Researcher: The target is a methylated-DNA--[protein]-cysteine S-methyltransferase from Erysipelothrix, with this sequence: MKYTEFKHGDLILYLVKDGDALCYLGNDIDEMHTMFPNALVSSDAFQIECEQLTEYFDGKRKAFTLDLQPKGTAFQESVWNILNSIPFGTAVTYSDVAEKLGDKKKVRAVASAIGKNPIMIITPCHRVLGKDGKLHGFRGGLAMKSTLLNHESITH

The starting design is an 80-residue minibinder: QPPQSFSEFIQSFRLQYDELEEQFLDSLSDYDEDEIEYTEEDRANNPLYIEIYRLRLEFEREAFEMGESDVESYLRALLQ

Modelled complex:
Amino acid sequence: MKYTEFKHGDLILYLVKDGDALCYLGNDIDEMHTMFPNALVSSDAFQIECEQLTEYFDGKRKAFTLDLQPKGTAFQESVWNILNSIPFGTAVTYSDVAEKLGDKKKVRAVASAIGKNPIMIITPCHRVLGKDGKLHGFRGGLAMKSTLLNHESITH
Amino acid sequence: QPPQSFSEFIQSFRLQYDELEEQFLDSLSDYDEDEIEYTEEDRANNPLYIEIYRLRLEFEREAFEMGESDVESYLRALLQ
Repeated sequence: MKYTEFKHGDLILYLVKDGDALCYLGNDIDEMHTMFPNALVSSDAFQIECEQLTEYFDGKRKAFTLDLQPKGTAFQESVWNILNSIPFGTAVTYSDVAEKLGDKKKVRAVASAIGKNPIMIITPCHRVLGKDGKLHGFRGGLAMKSTLLNHESITH
Repeated sequence: QPPQSFSEFIQSFRLQYDELEEQFLDSLSDYDEDEIEYTEEDRANNPLYIEIYRLRLEFEREAFEMGESDVESYLRALLQ
């Protein structure tokens, strides 16, 4: 496994890939090292990922074309796959995601899976809000969720 | 750096923990589709939550037996 640091202004992110596929993007270096204790630094392995992230934060990119390999339960991976279809600048509710899975009663399990999204930003878990507009959770912290929503001009 | 066998142990534990948590959260179903939170009362005497707690204790014991000195850091990252 390989990892790199991405910087954009004051923002610092950490990326991990297994082979050619991204498996983590987060804002906590201790979390990254705990989840991927054998990952070795290699900035050269992330040129395309970092280029697309720069374009996203510069307002020049609204969708990513990257190979993703998140690792989770079958339920978690199904949830994350649904998140990948939420367009830039659009918000849905936790209940909307549960309904798309075919069971509105799974909203708590859906919220937990969204909060455990290993590839933030690129898998757009920040685009999921409570029906009251509340920011219920985000693995990178609620300040980061608010920053991403403001970047995409999503009212919250 | 921990050996790769510990890395595989961490990933296996996380998957087991997440599977049990999904079952626990599903056991709290009610008619309020907006309710994503749960309470201390929701955990009390729930057999699935007791099983999650026992799995956490097993992880702590096995990590200690593997010689990992920072078990608390691993638990915090895995159980968030």

Where does it sit?

Modeller: Its first helix runs past the target's P37, T73, F75 and Q76, and acidic binder residues pair with the target's K106 and K116. The following loop reaches the target's R108 and a patch around Y94, A111 and H136, while the third helix rests against the target's T34. All structures and binding changes here are computed by a model, with nothing measured.

Researcher: Each mutant builds on the current lead, the best design so far. What would you expect Y38->P + A77->I to do to binding?

Modeller: Probably strengthen it, so this becomes the current lead. In the third helix, A77 reaches only the target's T34, whereas the larger isoleucine also covers D30 and E31. Loop position 38 makes no lasting contact either way, and binder E37 loses its backbone hydrogen bond to the target's R108. Extra buried surface is a plausible cause, though proline could also help by stiffening the loop.

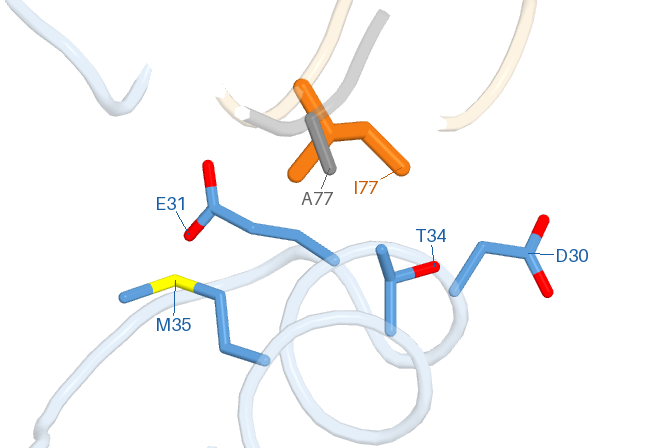
A77->I beside the target's D30, E31, T34 and M35, with the old side chain gray, the new one orange and target residues blue. Throughout, dashed lines are the polar contacts of just the one model drawn; some don't hold up in repeat predictions, and the text doesn't count them.

Researcher: I only have budget for mutants that improve binding. Does Q11->W qualify?

Modeller: It qualifies; predicted binding goes up, and the swap is kept. This first-helix glutamine hydrogen-bonds to the backbone of the target's M35. Tryptophan preserves that bond and lays its broad ring against the target's M35, F36 and K71. Binder I10 and L78 also close onto that methionine. The added nonpolar contact apparently outweighs losing binder R14's hydrogen bond to the target's K71 backbone.

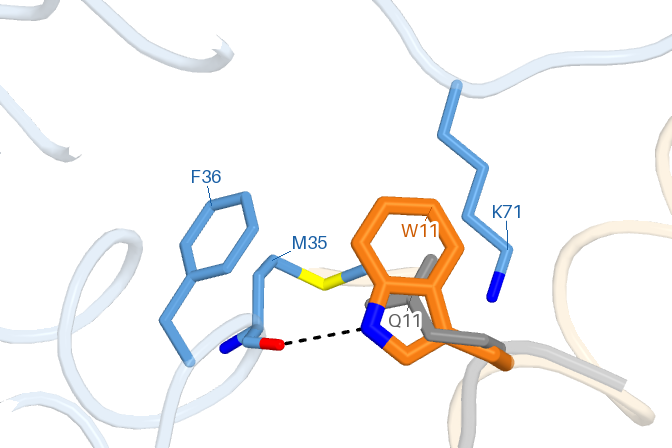
Q11->W with the target's M35, F36 and K71.

Researcher: Would a mutant with I10->M + D32->S + I36->L lose grip on the target?

Modeller: No, its modelled grip stays about the same, so the lead stands. In the loop, L36 meets the target's Y94, A111 and H136 just as isoleucine does, and S32 gives up only a glancing contact with the target's R108. M10 extends from the target's M35 to T34, but binder L78 leaves M35 and I77 leaves the target's D30. These changes may cancel.

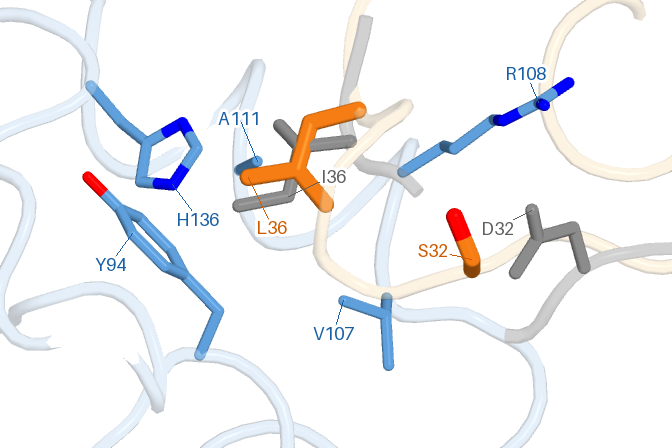
I36->L and D32->S with the target's Y94, V107, R108, A111 and H136.

Researcher: Can I10->L + D18->S + R76->N be regarded as beneficial?

Modeller: No, the prediction is detrimental, and they are dropped. In the first helix, S18 still hydrogen-bonds to the target's Q76 but, being neutral, cannot keep aspartate's salt bridge to K116. L10 slips off the target's M35, as does binder L78, and N76 loses a faint contact with the target's D28. Either the missing charge pair or the looser packing could be responsible.

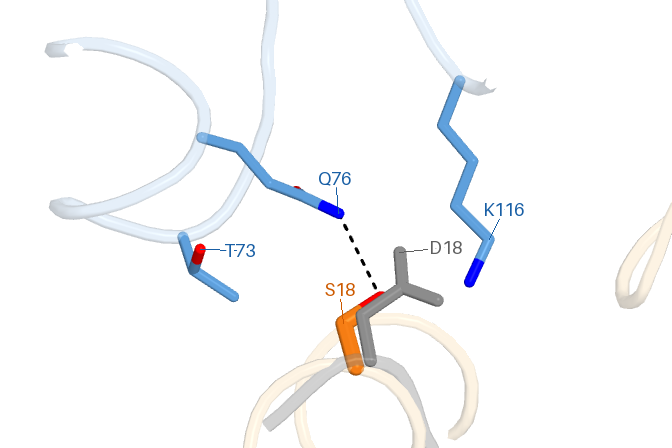
D18->S with the target's T73, Q76 and K116.

Researcher: Does the binder bind better with W11->A + I77->A?

Modeller: No, it is predicted to bind worse, so both larger residues stay. A11 loses the hydrogen bond and all the ring's contacts with the target's M35, F36 and K71, while A77 again reaches only T34. Binder I10 and L78 also let go of the target's M35. A methyl group seems too small to cover this surface, though the two swaps' shares can't be separated.

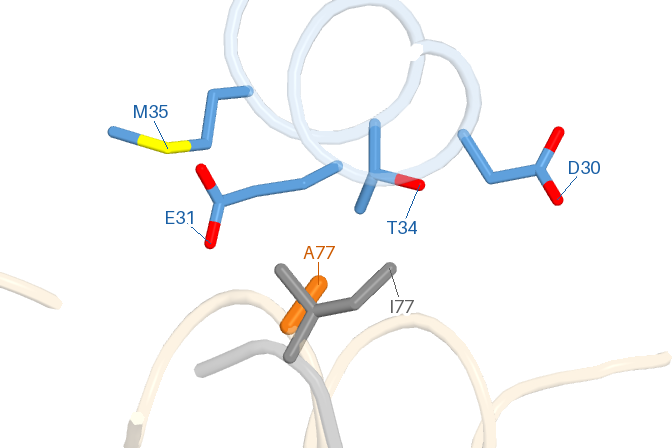
I77->A with the target's D30, E31, T34 and M35.

Researcher: Is Q4->L + L78->I likely to be harmful?

Modeller: No, likely neutral, and the lead is unchanged. Position 4, early in the first helix, has no persistent contact with either side chain. I78 only grazes the target's M35, which leucine sits firmly against, but binder I77 now meets that methionine and may compensate.

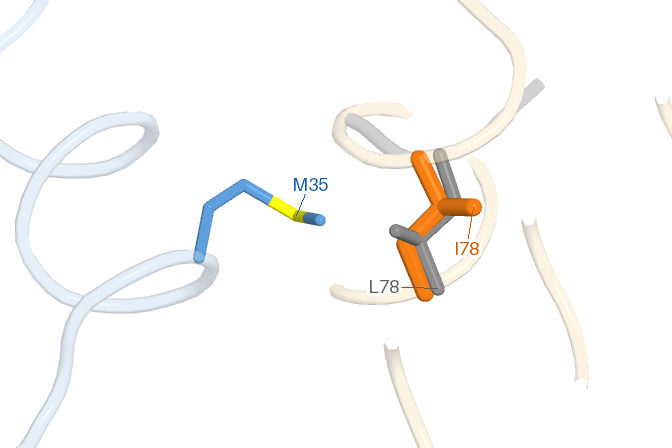
L78->I with the target's M35.

Researcher: What should D30->E + L78->T do to binding strength?

Modeller: Probably weaken it, so neither is adopted. The longer E30 in the binder's loop merely brushes the target's K105 and R108. Small, polar T78 loses the target's M35 altogether, binder I10 loses it too, and I77 comes away from the target's D30. That suggests the nonpolar cluster around the methionine matters.

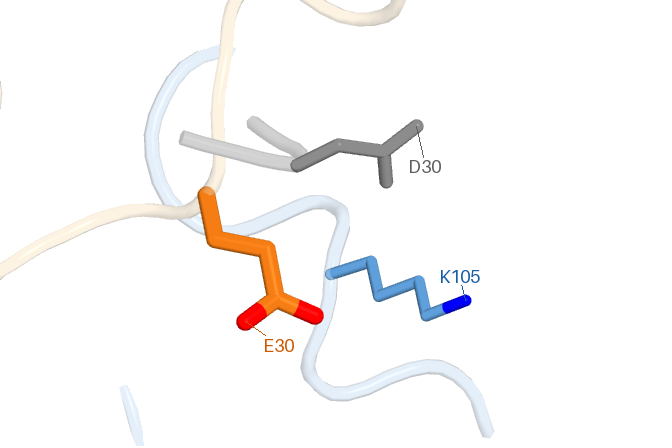
D30->E with the target's K105.

Researcher: Does D26->N + I36->L earn a place in my budget?

Modeller: It does; computed binding rises, giving a new lead. At the end of the first helix, N26 trades a salt bridge with the target's K106 for plain contact. L36 keeps the target's Y94, A111 and H136 and adds V107. Binder E33 settles against the target's K131, though binder E22 loses the target's T73 and binder D34 nears the like-charged target D132. A snugger loop may explain the gain, but L36 appeared in a neutral mutant earlier, so it can't take the credit alone.

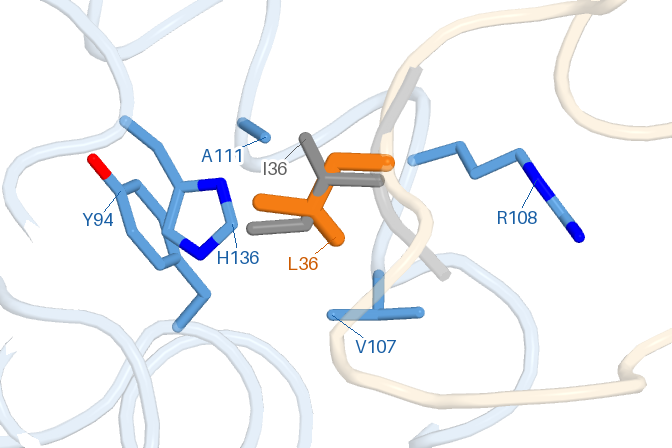
I36->L with the target's Y94, V107, R108, A111 and H136.

Researcher: Would Y31->Q + D42->E loosen the grip?

Modeller: No, the predicted grip is about level, and the lead holds. Both loop residues engage the target's R108: Q31 lies against it where tyrosine only skims it, and E42 adds a salt bridge. However, binder L28 leaves that arginine, and the salt bridge to the target's K131 passes from binder E33 to D32. Contacts seem mostly to be redistributed.

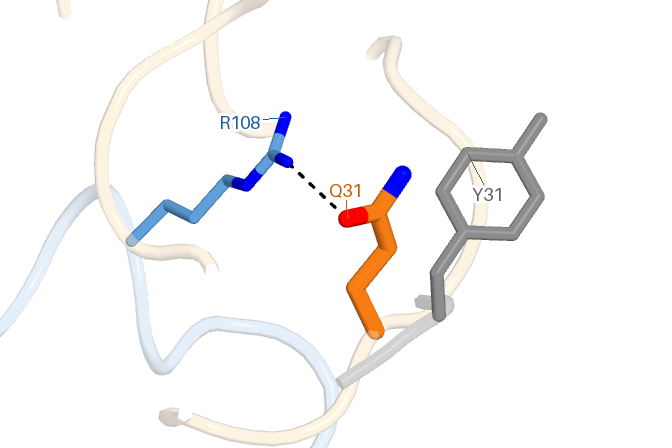
Y31->Q with the target's R108.

Researcher: Is L28->Y + Y31->K beneficial for engaging the target?

Modeller: No, it is modelled as detrimental and is left out. Y28 rests against the target's R108 as leucine does, K31 joins it there, and binder S29 gains the target's K105. Those contacts don't explain a decline, though lysine beside such a positive patch could be repelled.

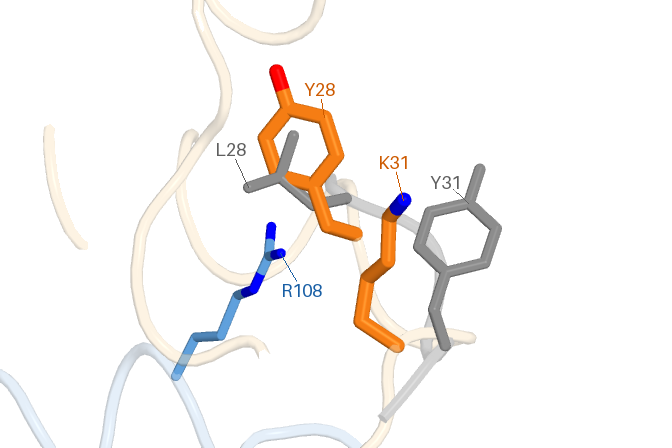
Y31->K and L28->Y with the target's R108.

Researcher: Is binding better with E35->L + L79->F?

Modeller: No, it is expected to be about the same, so we keep the lead. Loop residue 35 hydrogen-bonds to the target's R108 through its backbone, which leucine does equally well. Position 79, near the binder's end, stays clear of the target with either residue.

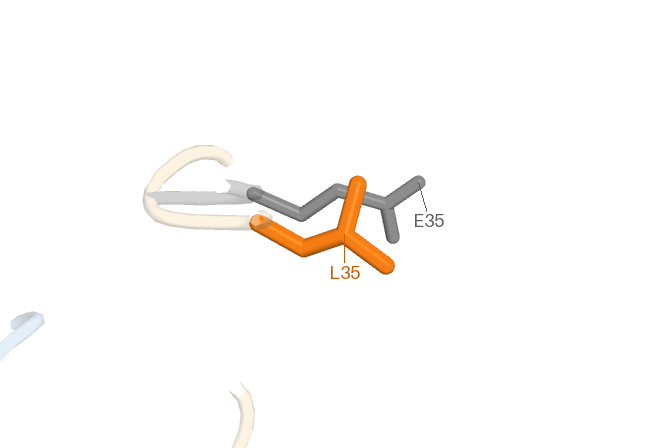
E35->L, with no target residue near enough to be drawn.

Researcher: Is P3->A + E35->L likely to hurt?

Modeller: No, likely neutral, and neither is carried forward. A3, at the start of the first helix, picks up only fleeting contact with the target's P37 and N38. L35 again keeps the backbone bond to the target's R108, suggesting that the glutamate side chain contributes little.

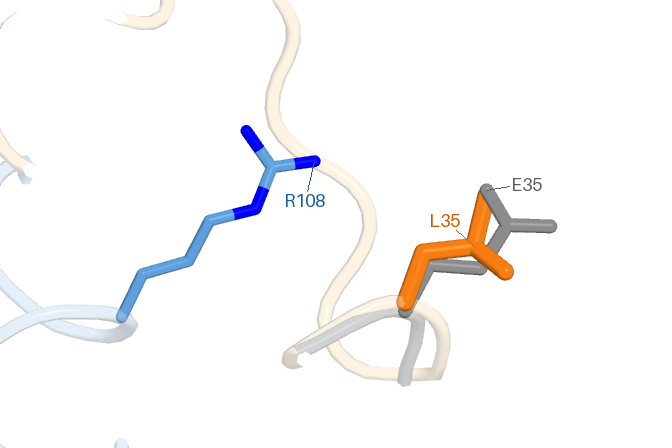
E35->L with the target's R108.

Researcher: What do you expect from S7->W?

Modeller: Probably weaker binding, so serine stays. Both residues touch the target's P37 from the first helix, but tryptophan gains no new partner. Meanwhile binder I10 and R14 lose the target's M35, and I77 loses the target's D30. I infer that the ring is too bulky here and pushes neighbouring contacts apart.

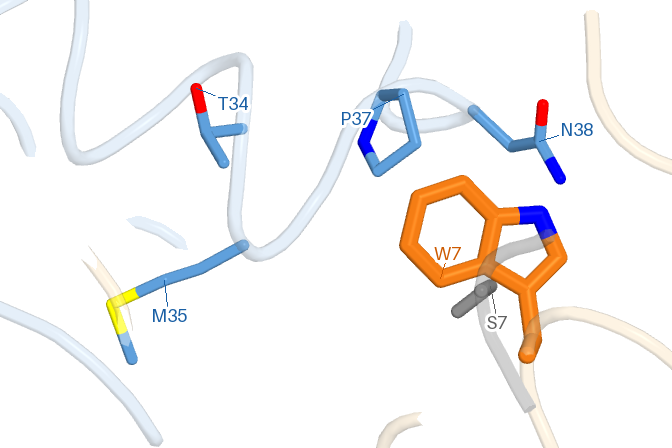
S7->W with the target's T34, M35, P37 and N38.

Researcher: Does Y31->Q + E35->K + L79->T qualify as an improvement?

Modeller: It qualifies; predicted binding increases, and all three enter the lead. Where tyrosine only skims the target's R108, Q31 nestles against K105 and R108 and hydrogen-bonds to the arginine's backbone. K35 keeps its own backbone bond to that arginine, and T79 grazes the target's K116. Binder E33 exchanges its salt bridge to the target's K131 for a backbone bond, binder D34 leaves the like-charged target D132, and I10 loses the target's M35. A better-seated loop is plausible, but Q31 gave no gain alongside E42, so the combination may matter.

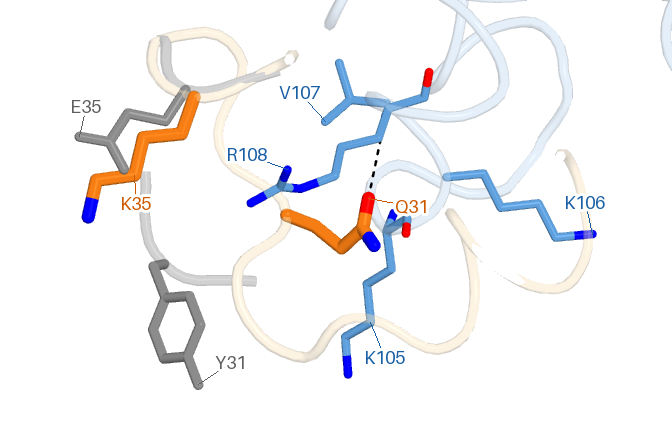
Y31->Q and E35->K with the target's K105, K106, V107 and R108, the old binder overlaid on the new pose.

Researcher: With S7->A + Y74->D, would the binder lose grip?

Modeller: No, the computed grip hardly moves, so the lead remains. A7 is small like serine and still meets the target's P37. In the third helix, D74 keeps tyrosine's contact with the target's T34 and adds a hydrogen bond, which may only replace one to water.

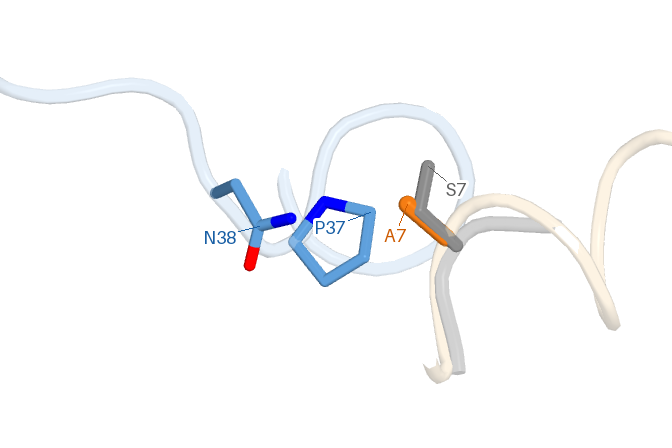
S7->A with the target's P37 and N38.

Researcher: Can S73->K + Y74->D be called beneficial?

Modeller: No, it is inconsequential in the model and isn't kept. D74 again hydrogen-bonds to the target's T34. K73 reaches farther than serine, which makes no contact, but only brushes the target's D30 and T34 without forming a salt bridge.

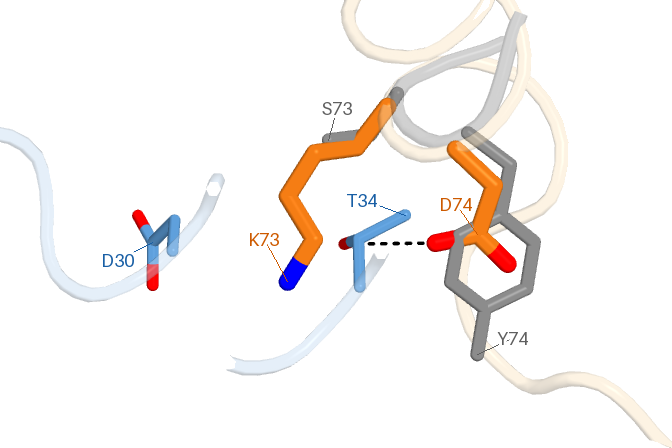
Y74->D and S73->K with the target's D30 and T34.

Researcher: Does it bind better with Q4->M + F6->E?

Modeller: No, the prediction is worse, so both are discarded. In the current lead, Q4 hydrogen-bonds to the target's N38 and F6 lies against its P37. Methionine loses that bond, and charged glutamate is a poor substitute for an aromatic ring against proline, hardly reaching it. Either loss could loosen this end of the first helix.

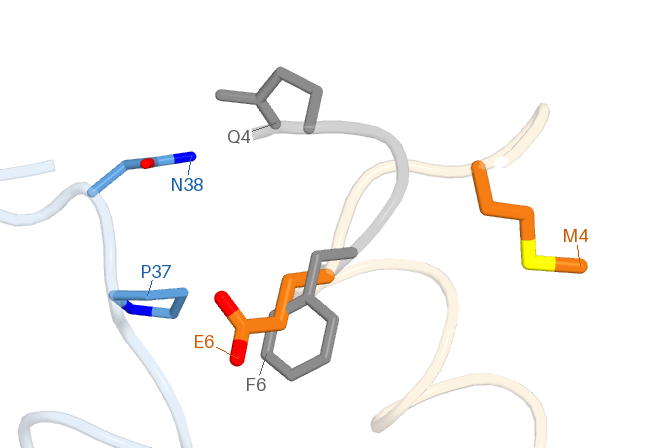
F6->E and Q4->M with the target's P37 and N38.

Researcher: Is R14->V + E22->D + L25->E likely to be harmful?

Modeller: Yes, predicted binding falls steeply, and the lead stays as it is. All three lie in the first helix. Short V14 loses arginine's contact with the target's M35, and binder E21 loses its hydrogen bond to the target's S112. Yet D22 keeps the target's F75 and gains a hydrogen bond to T73, while E25 adds a salt bridge to R108. Placing a charge where leucine covers the target's R108 and A109 may cost more in shed water than the bridge repays, but no swap is isolated.

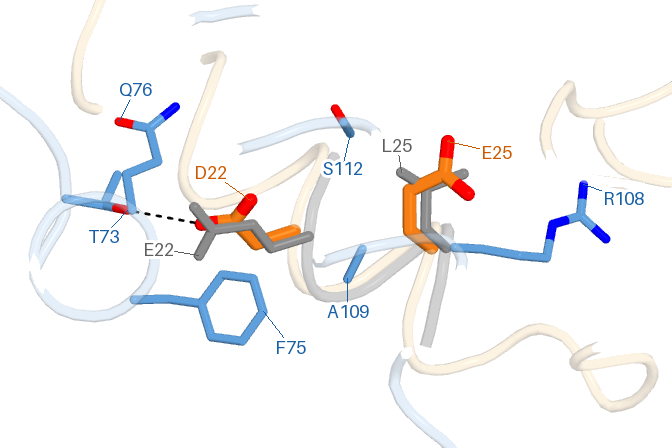
E22->D and L25->E with the target's T73, F75, Q76, R108, A109 and S112.

Researcher: What would R14->K + D32->S + A63->G do?

Modeller: Probably nothing, so they stay out. K14 has a long chain like arginine and still reaches the target's M35. Residue 32 only skims the target's V107 either way, and position 63, in the second helix, makes no contact. Binder E19 loses the target's T73 at little apparent cost.

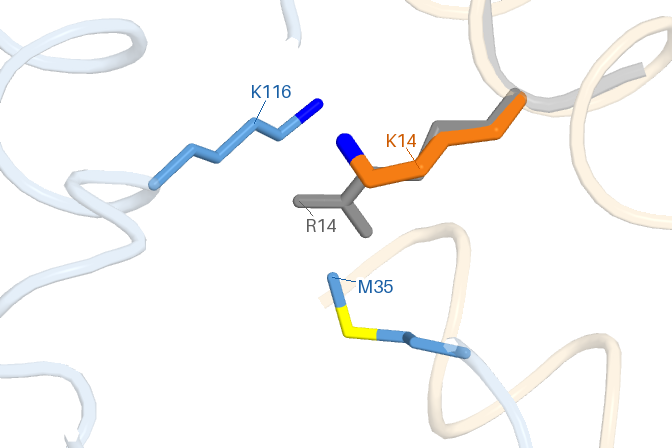
R14->K with the target's M35 and K116.

Researcher: Which design comes out best overall?

Modeller: The one carrying Q11->W + D26->N + Y31->Q + E35->K + I36->L + Y38->P + A77->I + L79->T. It is predicted to bind far better than the start, with a confidently modelled interface: QPPQSFSEFIWSFRLQYDELEEQFLNSLSDQDEDKLEPTEEDRANNPLYIEIYRLRLEFEREAFEMGESDVESYLRILTQ

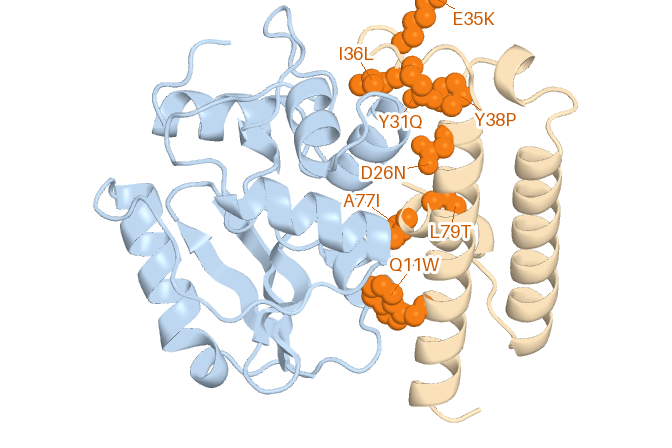
The whole final complex, target pale blue and binder pale orange, with side chains that differ from the start as orange spheres.

Researcher: So what does this target want from a binder?

Modeller: The predictions favor nonpolar cover around the target's T34, M35 and F36. Tryptophan at binder position 11 has the clearest support, backed by isoleucine at 77, leucine or isoleucine at 78, and a long side chain at 14. Near the target's P37 and N38, they favor binder Q4, F6 and a small residue at 7.

Along the first helix, the best model keeps acidic D18 and E21 paired with the target's K116, and nonpolar L25 over its R108 and A109. In the loop, it places L36 against the target's Y94, V107, A111 and H136, and neutral, hydrogen-bonding Q31 beside its K105 and R108. Binder position 35 works through its backbone and tolerates varied side chains.

The predictions argue against bulk at binder position 7 and, less firmly because those swaps came in groups, against shrinking 11, 14, 77 or 78, removing the charge at 18, or putting charges at 6, 25 or 31. An extra salt bridge or hydrogen bond often brings no predicted gain, so it is a poor trade for existing packing.